Pairing with an exposed strand on a rose protein

An exposed beta strand with greasy side chains beside it poses a double problem. A binder has to match the strand's backbone hydrogen bonds, which water can also satisfy, while covering the nonpolar surface without stranding polar groups of its own. Such a site lies on a putative ribonuclease H-like domain-containing protein from Rosa chinensis, our target here. The structures and binding outcomes that follow are all computed predictions, with no measurements behind them.

Target sequence: MLCLNVDGAYVPSLQQGGIGGVLHNEKGEFIVGFAYRVPNVSSAYHTELLDIKSGLEIIQALGITNVALMSDCLEAVKAVTADDQDFSPLGTIVEEIKGLLGELHSIGIHHAYRTANHVAHRLAGFGFDSNIHMEWFFQAPEYGLDALQYDLII

Starting sequence of the 69-residue minibinder: DKLEIEYKLMAKISDEKILEKAEKIFKEKVEKILKEAPELTLKDIIEIKEELKKKVGKDFGFQRIIRKN

Predicted complex (target, then binder):
């Protein structure tokens, strides 16, 4: 079972955000990371929905299965796991996420209490600051990840 | 509205000869796969990592950079 932690960073004054996610294995080893800026967001909730959507799209594109997606945004987790159609203002995004979940096999979305999301949070900041869509494999970027000790790979 | 996708090695290796060998192998493998597919899968990326470990003796990370034009 692989674990994908997502976290978004919302900047209200700019109505923009950063999104980031980290996929790791059961041993906590870094497998995949992503980061980029998202324009035209209205809230932290909106940003987190886009983060979840992007994480699922990357999993799909890479052909990855058996993933637990973890978000510390309980509202987003509840929305995308709800059985009924979401008619809220952001319901279109919620329903797109539900569609992706239906196309993917062995993907679950769960609420995580926050301490597991530090890497994703730092990647979200990097995505916002750099404004470059980046993905990393097998080695975490040195920026923003120094606080999480991965094994001694130089 | 075309996406440009670039794949690069991540390496913290000071030996330029080892890095040059690794980059050549990486580039050749990526180009070969991209002739038959629009992008690499995780399985493809793992296989490249394993080939580099075998042929170069080092563990490498990779970057994918995506730009919209």
């Amino acid at each position: 079972m692989l674990c994908l932690n997502v976290d978004g960073a919302y900047v209200p004054s700019l109505q923009q955000g950063g999104i980031g996610g980290v996929l790791h294995n059961e041993k906590g080893e870094f497998i995949v990371g992503f980061a980029y800026r998202v324009p035209n967001v209205s809230s932290a909730y909106h940003t987190e929905l886009l983060d979840i959507k992007s994480g699922l799209e990357i999993i799909q594109a890479l052909g990855i299965t058996n993933v637990a997606l973890m978000s510390d945004c309980l509202e987003a987790v509840k929305a995308v796991t709800a059985d009924d159609q979401d008619f809220s203002p952001l319901g279109t995004i919620v329903e797109e996420i539900k569609g992706l979940l239906g196309e993917l096999h062995s993907i679950g979305i769960h609420h995580a209490y926050r301490t597991a999301n530090h890497v994703a949070h730092r990647l979200a900041g990097f995505g916002f600051d750099s404004n470059i869509h980046m993905e990393w494999f097998f080695q975490a970027p040195e920026y923003g990840l120094d606080a999480l000790q991965y094994d001694l790979i130089i | 509205d075309k996406l440009e996708i670039e794949y690069k090695l991540m390496a913290k290796i000071s030996d330029e000869k080892i890095l040059e060998k690794a980059e050549k192998i990486f580039k050749e493998k990526v180009e070969k796969i991209l002739k038959e597919a629009p992008e690499l899968t995780l399985k493809d990326i793992i296989e490249i990592k394993e080939e580099l470990k075998k042929k170069v003796g080092k563990d490498f990370g990779f970057q994918r950079i995506i730009r919209k034009n």

In the starting model, the binder's second strand pairs with the target's, making backbone hydrogen bonds from binder Phe62, Arg64 and Ile66 to target Phe137, Glu135 and His133. The binder's second helix lies against target Phe137 and Phe138 and reaches Ile31, Leu62 and Ile64. Each variant makes one substitution in the working design, the best binder so far.

Up, down or flat: how does changing binder glutamate 39 to leucine affect predicted binding?

Result: up. Glu39, in a loop, only grazes target Ala61, and Leu39 has no lasting contact with the target, so the contacts don't explain the gain. Removing a charge near a nonpolar patch may help. Leu39 joins the working design.

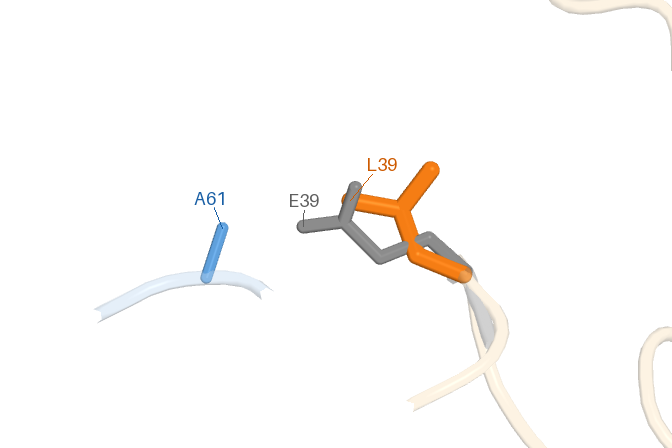
Binder glutamate 39 to leucine near target Ala61, with the old side chain gray, the new one orange and target residues blue. Each close-up shows one of several predicted models, with close polar atoms joined by dashes; the description keeps to bonds found in a majority of the models.

How should the variant with binder phenylalanine 62 to isoleucine rank against the working design?

Result: level in predicted binding. This strand residue keeps its backbone hydrogen bond and packing with target Phe137 but loses Phe138. Elsewhere, binder Gln63 leaves target Met134 and Trp136, while binder Leu42 picks up Phe138 and binder Gly61 forms a backbone hydrogen bond to target Gln139. These shifts may offset each other. Phe62 stays.

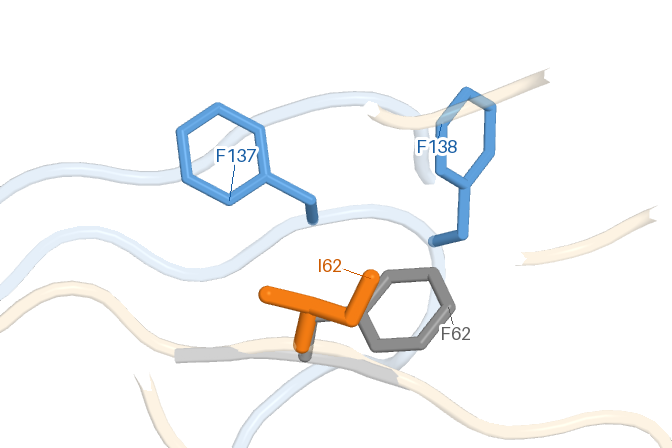
Binder phenylalanine 62 to isoleucine, with target Phe137 and Phe138.

Say we change binder lysine 49 to arginine. Gain, loss or no real change?

Result: no real change is predicted. Both residues rest against target Phe138 from the second helix. Each has a long carbon stem ending in a positive charge, which probably makes them interchangeable here. Lys49 stays.

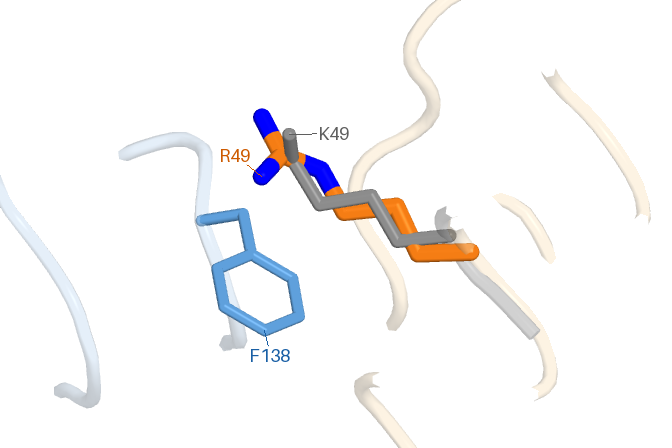
Binder lysine 49 to arginine, with target Phe138.

Is binder phenylalanine 60 to tryptophan favourable or unfavourable for binding?

Result: neither; the prediction looks neutral. Either ring only brushes target Phe138 and Gln139 from this loop, although binder Leu42 gains contact with Phe138. The larger ring apparently finds little more to cover, and Phe60 remains.

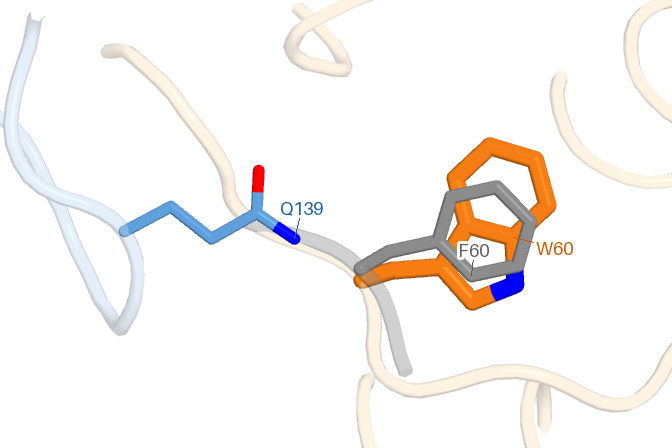
Binder phenylalanine 60 to tryptophan, with target Gln139.

Does binder arginine 64 to methionine send predicted binding up, send it down or leave it flat?

Result: flat. On the pairing strand, Arg64 makes a backbone hydrogen bond to target Glu135, lies against it and forms a salt bridge with it. Methionine keeps all but the salt bridge, suggesting that the charge pair adds little, as is common on wet surfaces. Binder Leu42 gains target Phe138, and binder Gln63 loses target Trp136. Arg64 stays.

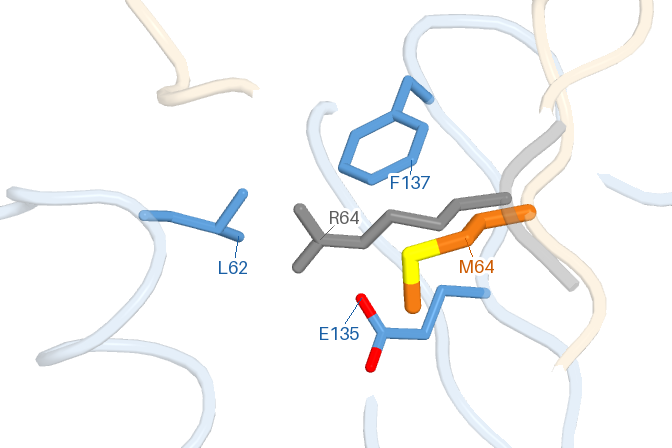
Binder arginine 64 to methionine, with target Leu62, Glu135 and Phe137.

Where does binder arginine 64 to glutamine rank against the working design?

Result: far below it in predicted binding. Glutamine keeps the backbone bond to target Glu135 but trades the packing and salt bridge for another hydrogen bond. Binder Gln63 again loses target Trp136. Methionine gave up that contact and the salt bridge harmlessly, so neither loss accounts for this drop. Arg64 is kept.

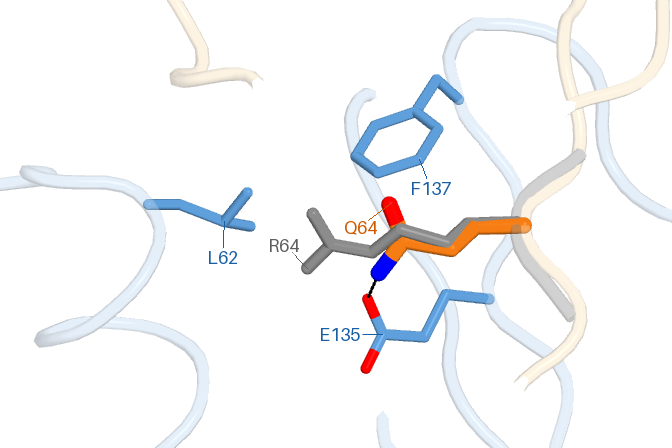
Binder arginine 64 to glutamine, with target Leu62, Glu135 and Phe137.

Suppose we substitute binder leucine 42 to lysine. Gain, loss or no real change?

Result: a large predicted loss. From the second helix, Leu42 nestles against target Ile31 and Ile64 and makes a backbone-to-backbone hydrogen bond with target Leu62. Lysine gives these up, instead touching Leu62 and bonding to its backbone through the side chain. Binder Ile46 also loses target Phe138, while binder Gln63 gains a hydrogen bond to target Trp136. A charge probably suits this greasy patch poorly. Leu42 stays.

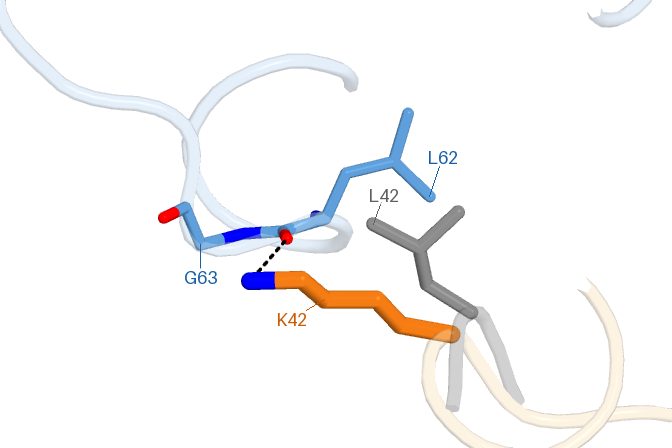
Binder leucine 42 to lysine, with target Leu62 and Gly63.

Is binder arginine 64 to alanine expected to be favourable or unfavourable?

Result: neither; predicted binding holds steady. Alanine retains only the backbone bond to target Glu135. Binder Leu39 and Ile66 gain contact with target Ala61 and Glu135 respectively, and binder Gln63 loses target Trp136. Since even a methyl group suffices, lost packing cannot explain the glutamine result either, which remains unexplained. Arg64 stays.

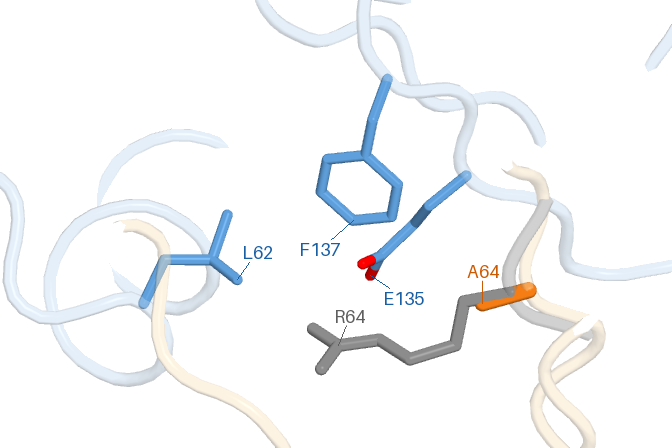
Binder arginine 64 to alanine, with target Leu62, Glu135 and Phe137.

Up, down or flat: what does binder leucine 42 to phenylalanine do to predicted binding?

Result: flat. The ring preserves the backbone bond to target Leu62 and the contacts with Ile31 and Ile64, and adds packing against Leu62 and Phe138. The patch seems to have room for a larger hydrophobe without rewarding it. Leu42 remains.

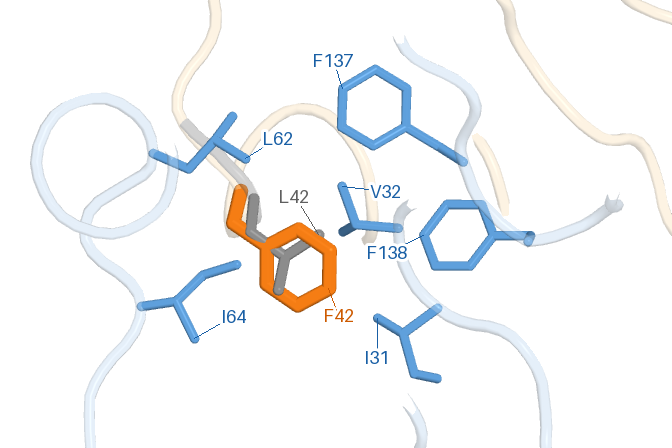
Binder leucine 42 to phenylalanine, with target Ile31, Leu62, Ile64 and Phe138.

How should binder lysine 49 to leucine rank against the working design?

Result: below it in predicted binding. Leucine still touches target Phe138, and binder Leu42 gains that ring while binder Phe62 loses it. The same exchange was harmless with isoleucine at 62, so the contacts give no clear cause. Since arginine is tolerated, length or positive charge may matter here. Lys49 is kept.

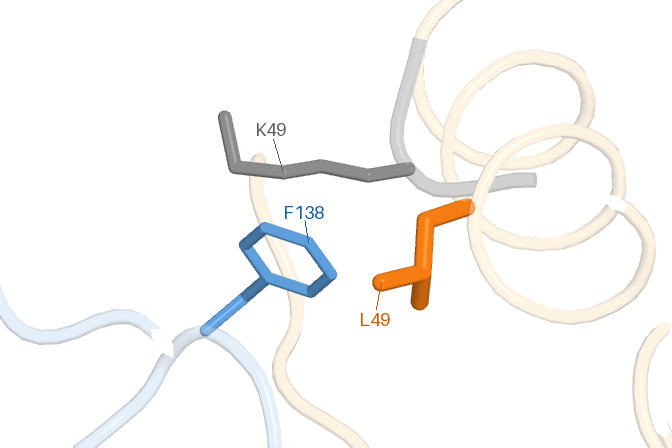
Binder lysine 49 to leucine, with target Phe138.

Say we change binder phenylalanine 60 to methionine. Gain, loss or no real change?

Result: no real change in the prediction. The flexible chain skims target Phe138 and Gln139 just as the ring does. Together with the tryptophan variant, this suggests a peripheral position that accepts various large nonpolar shapes. Phe60 stays.

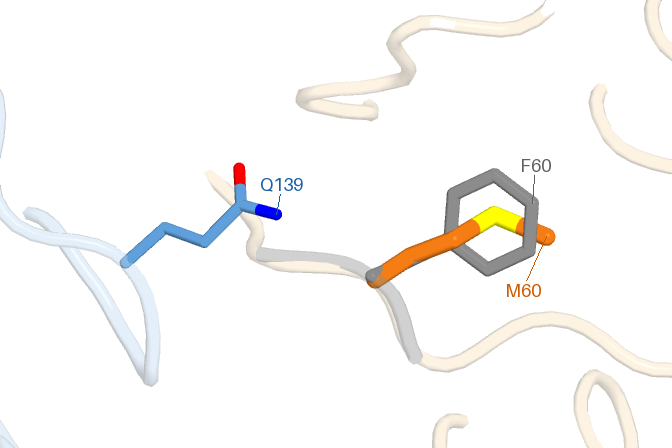
Binder phenylalanine 60 to methionine, with target Gln139.

Is binder leucine 42 to isoleucine favourable or unfavourable?

Result: neither, as predicted binding is about the same. Isoleucine keeps the backbone bond to target Leu62 and the contact with Ile64, and leans on Leu62 in place of Ile31. Nonpolar character appears to matter more than exact shape. Leu42 remains.

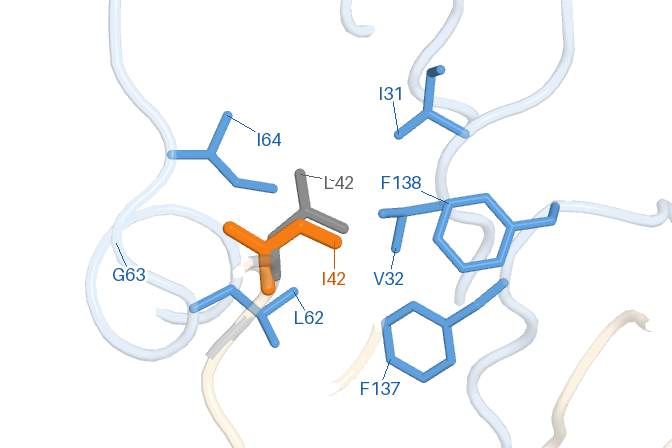
Binder leucine 42 to isoleucine, with target Ile31, Leu62 and Ile64.

Up, down or flat: how does binder isoleucine 45 to lysine affect predicted binding?

Result: down, by a wide margin. Ile45, on the second helix, sits against target Phe137 and Phe138, whereas lysine makes no persistent contact. The binder shifts position, its Leu42 losing the backbone bond to target Leu62 and its Gln63 leaving target Met134. The likely reason is the cost of burying a charge against these rings. Ile45 is kept.

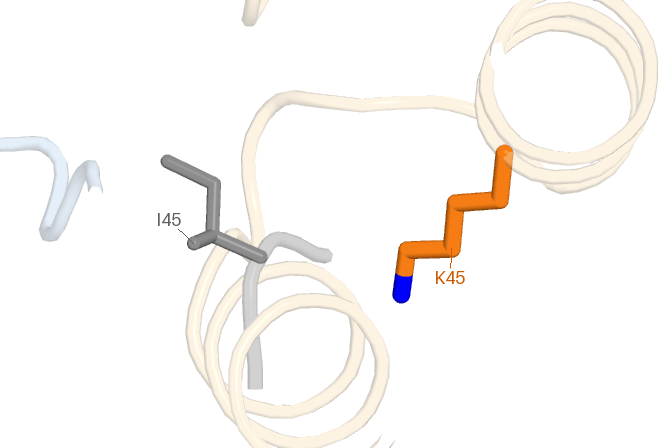
Binder isoleucine 45 to lysine, with no target residue near enough to draw.

Where should binder leucine 40 to valine rank against the working design?

Result: below it in predicted binding. Leu40, in the loop before the second helix, just reaches target Leu62, and the shorter valine has no stable contact. So faint a touch hardly explains the drop; valine's branching near the backbone might also alter the loop. Leu40 stays.

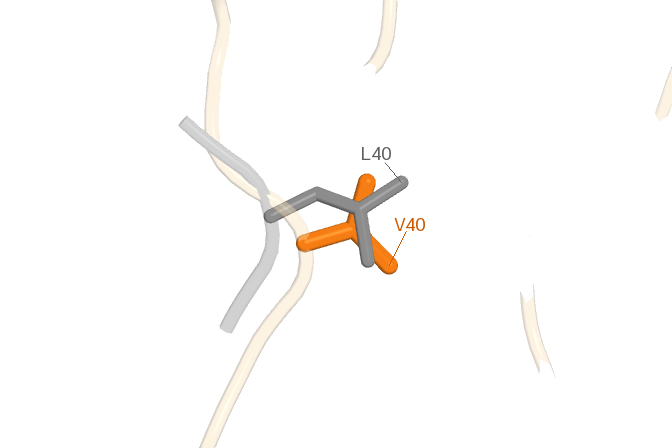
Binder leucine 40 to valine, with no target residue near enough to draw.

Suppose we change binder isoleucine 45 to phenylalanine. Gain, loss or no real change?

Result: a predicted gain. Phenylalanine meets the same target residues, Phe137 and Phe138, plausibly covering them better with its broad aromatic face. Binder Leu42 also gains Phe138, though that has happened in other variants without benefit. Phe45 joins Leu39 in the working design.

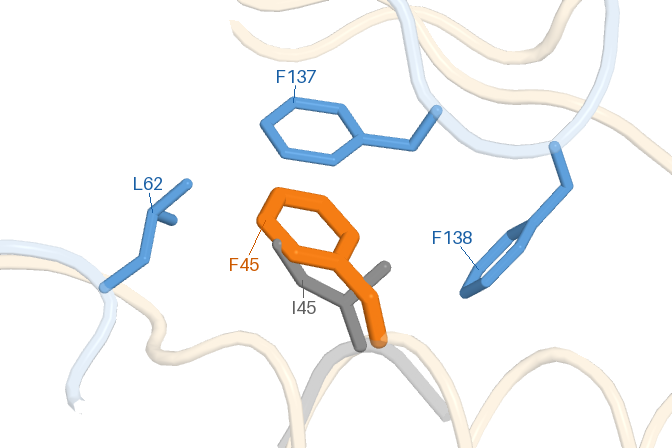
Binder isoleucine 45 to phenylalanine, with target Leu62, Phe137 and Phe138.

With Phe45 in place, is binder lysine 49 to arginine favourable or unfavourable?

Result: neither; the prediction is again neutral. Arginine lies against target Phe138 as lysine does, so the new ring one helical turn away seems not to alter this position's preference. Lys49 stays.

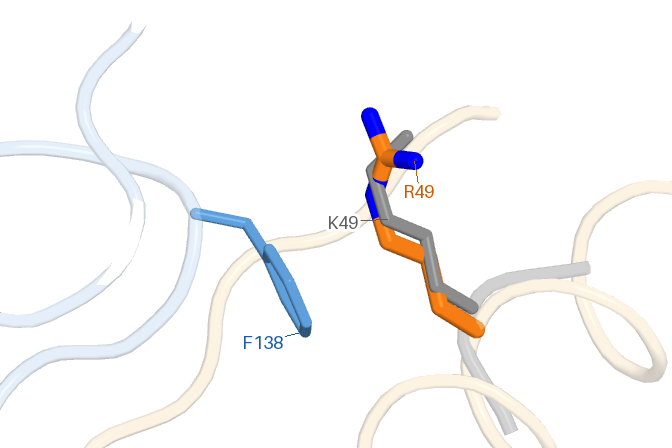
Binder lysine 49 to arginine in the Phe45 design, with target Phe138.

Does binder glutamate 28 to lysine move predicted binding up, move it down or leave it flat?

Result: flat. This position is on the first helix, and neither residue makes sustained contact with the target, which probably explains why reversing the charge matters so little. Glu28 remains.

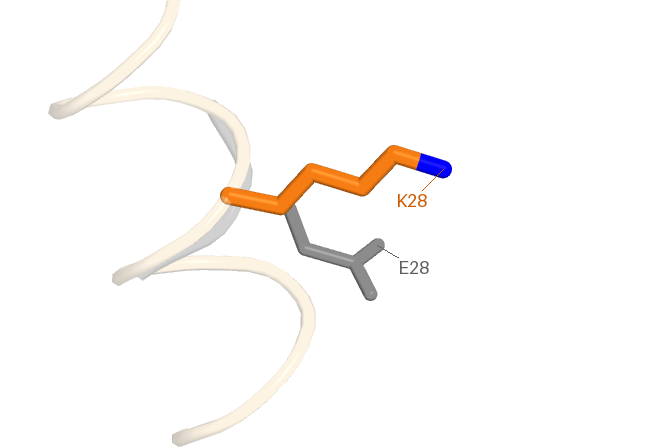
Binder glutamate 28 to lysine, with no target residue near enough to draw.

The best design overall carries glutamate 39 to leucine and isoleucine 45 to phenylalanine. Its predicted binding is far better than the start's, and its interface is modelled with confidence.

Final sequence: DKLEIEYKLMAKISDEKILEKAEKIFKEKVEKILKEAPLLTLKDFIEIKEELKKKVGKDFGFQRIIRKN

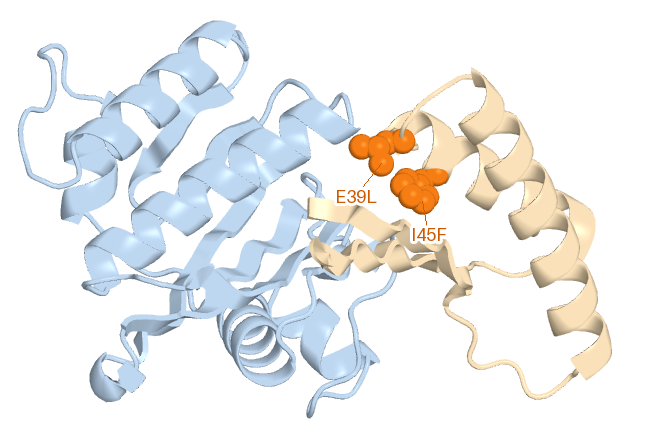
The final complex, with the target pale blue, the binder pale orange and the substituted side chains as orange spheres.

For this target, the predictions favor a paired strand backed by a hydrophobic helix face. Binder positions 62, 64 and 66 supply backbone bonds to target Phe137, Glu135 and His133. Position 62 accepts phenylalanine or isoleucine, and position 64 accepts arginine, methionine or alanine. Binder Met10 against target Trp136 and Gln139, and the salt bridge from binder Lys12 to target Glu142, persist but were never varied.

On the binder's helix, the predictions favor phenylalanine at 45 against target Phe137 and Phe138, with Ile46 alongside. Position 42 needs a nonpolar residue, whether leucine, isoleucine or phenylalanine, near target Leu62 and Ile64, and position 49 does best with lysine or arginine beside target Phe138. In the preceding binder loop, leucine is preferred at both 39 and 40 despite little direct contact. The binder residues to avoid are lysine at 42 or 45 and glutamine at 64 above all, followed by leucine at 49 and valine at 40.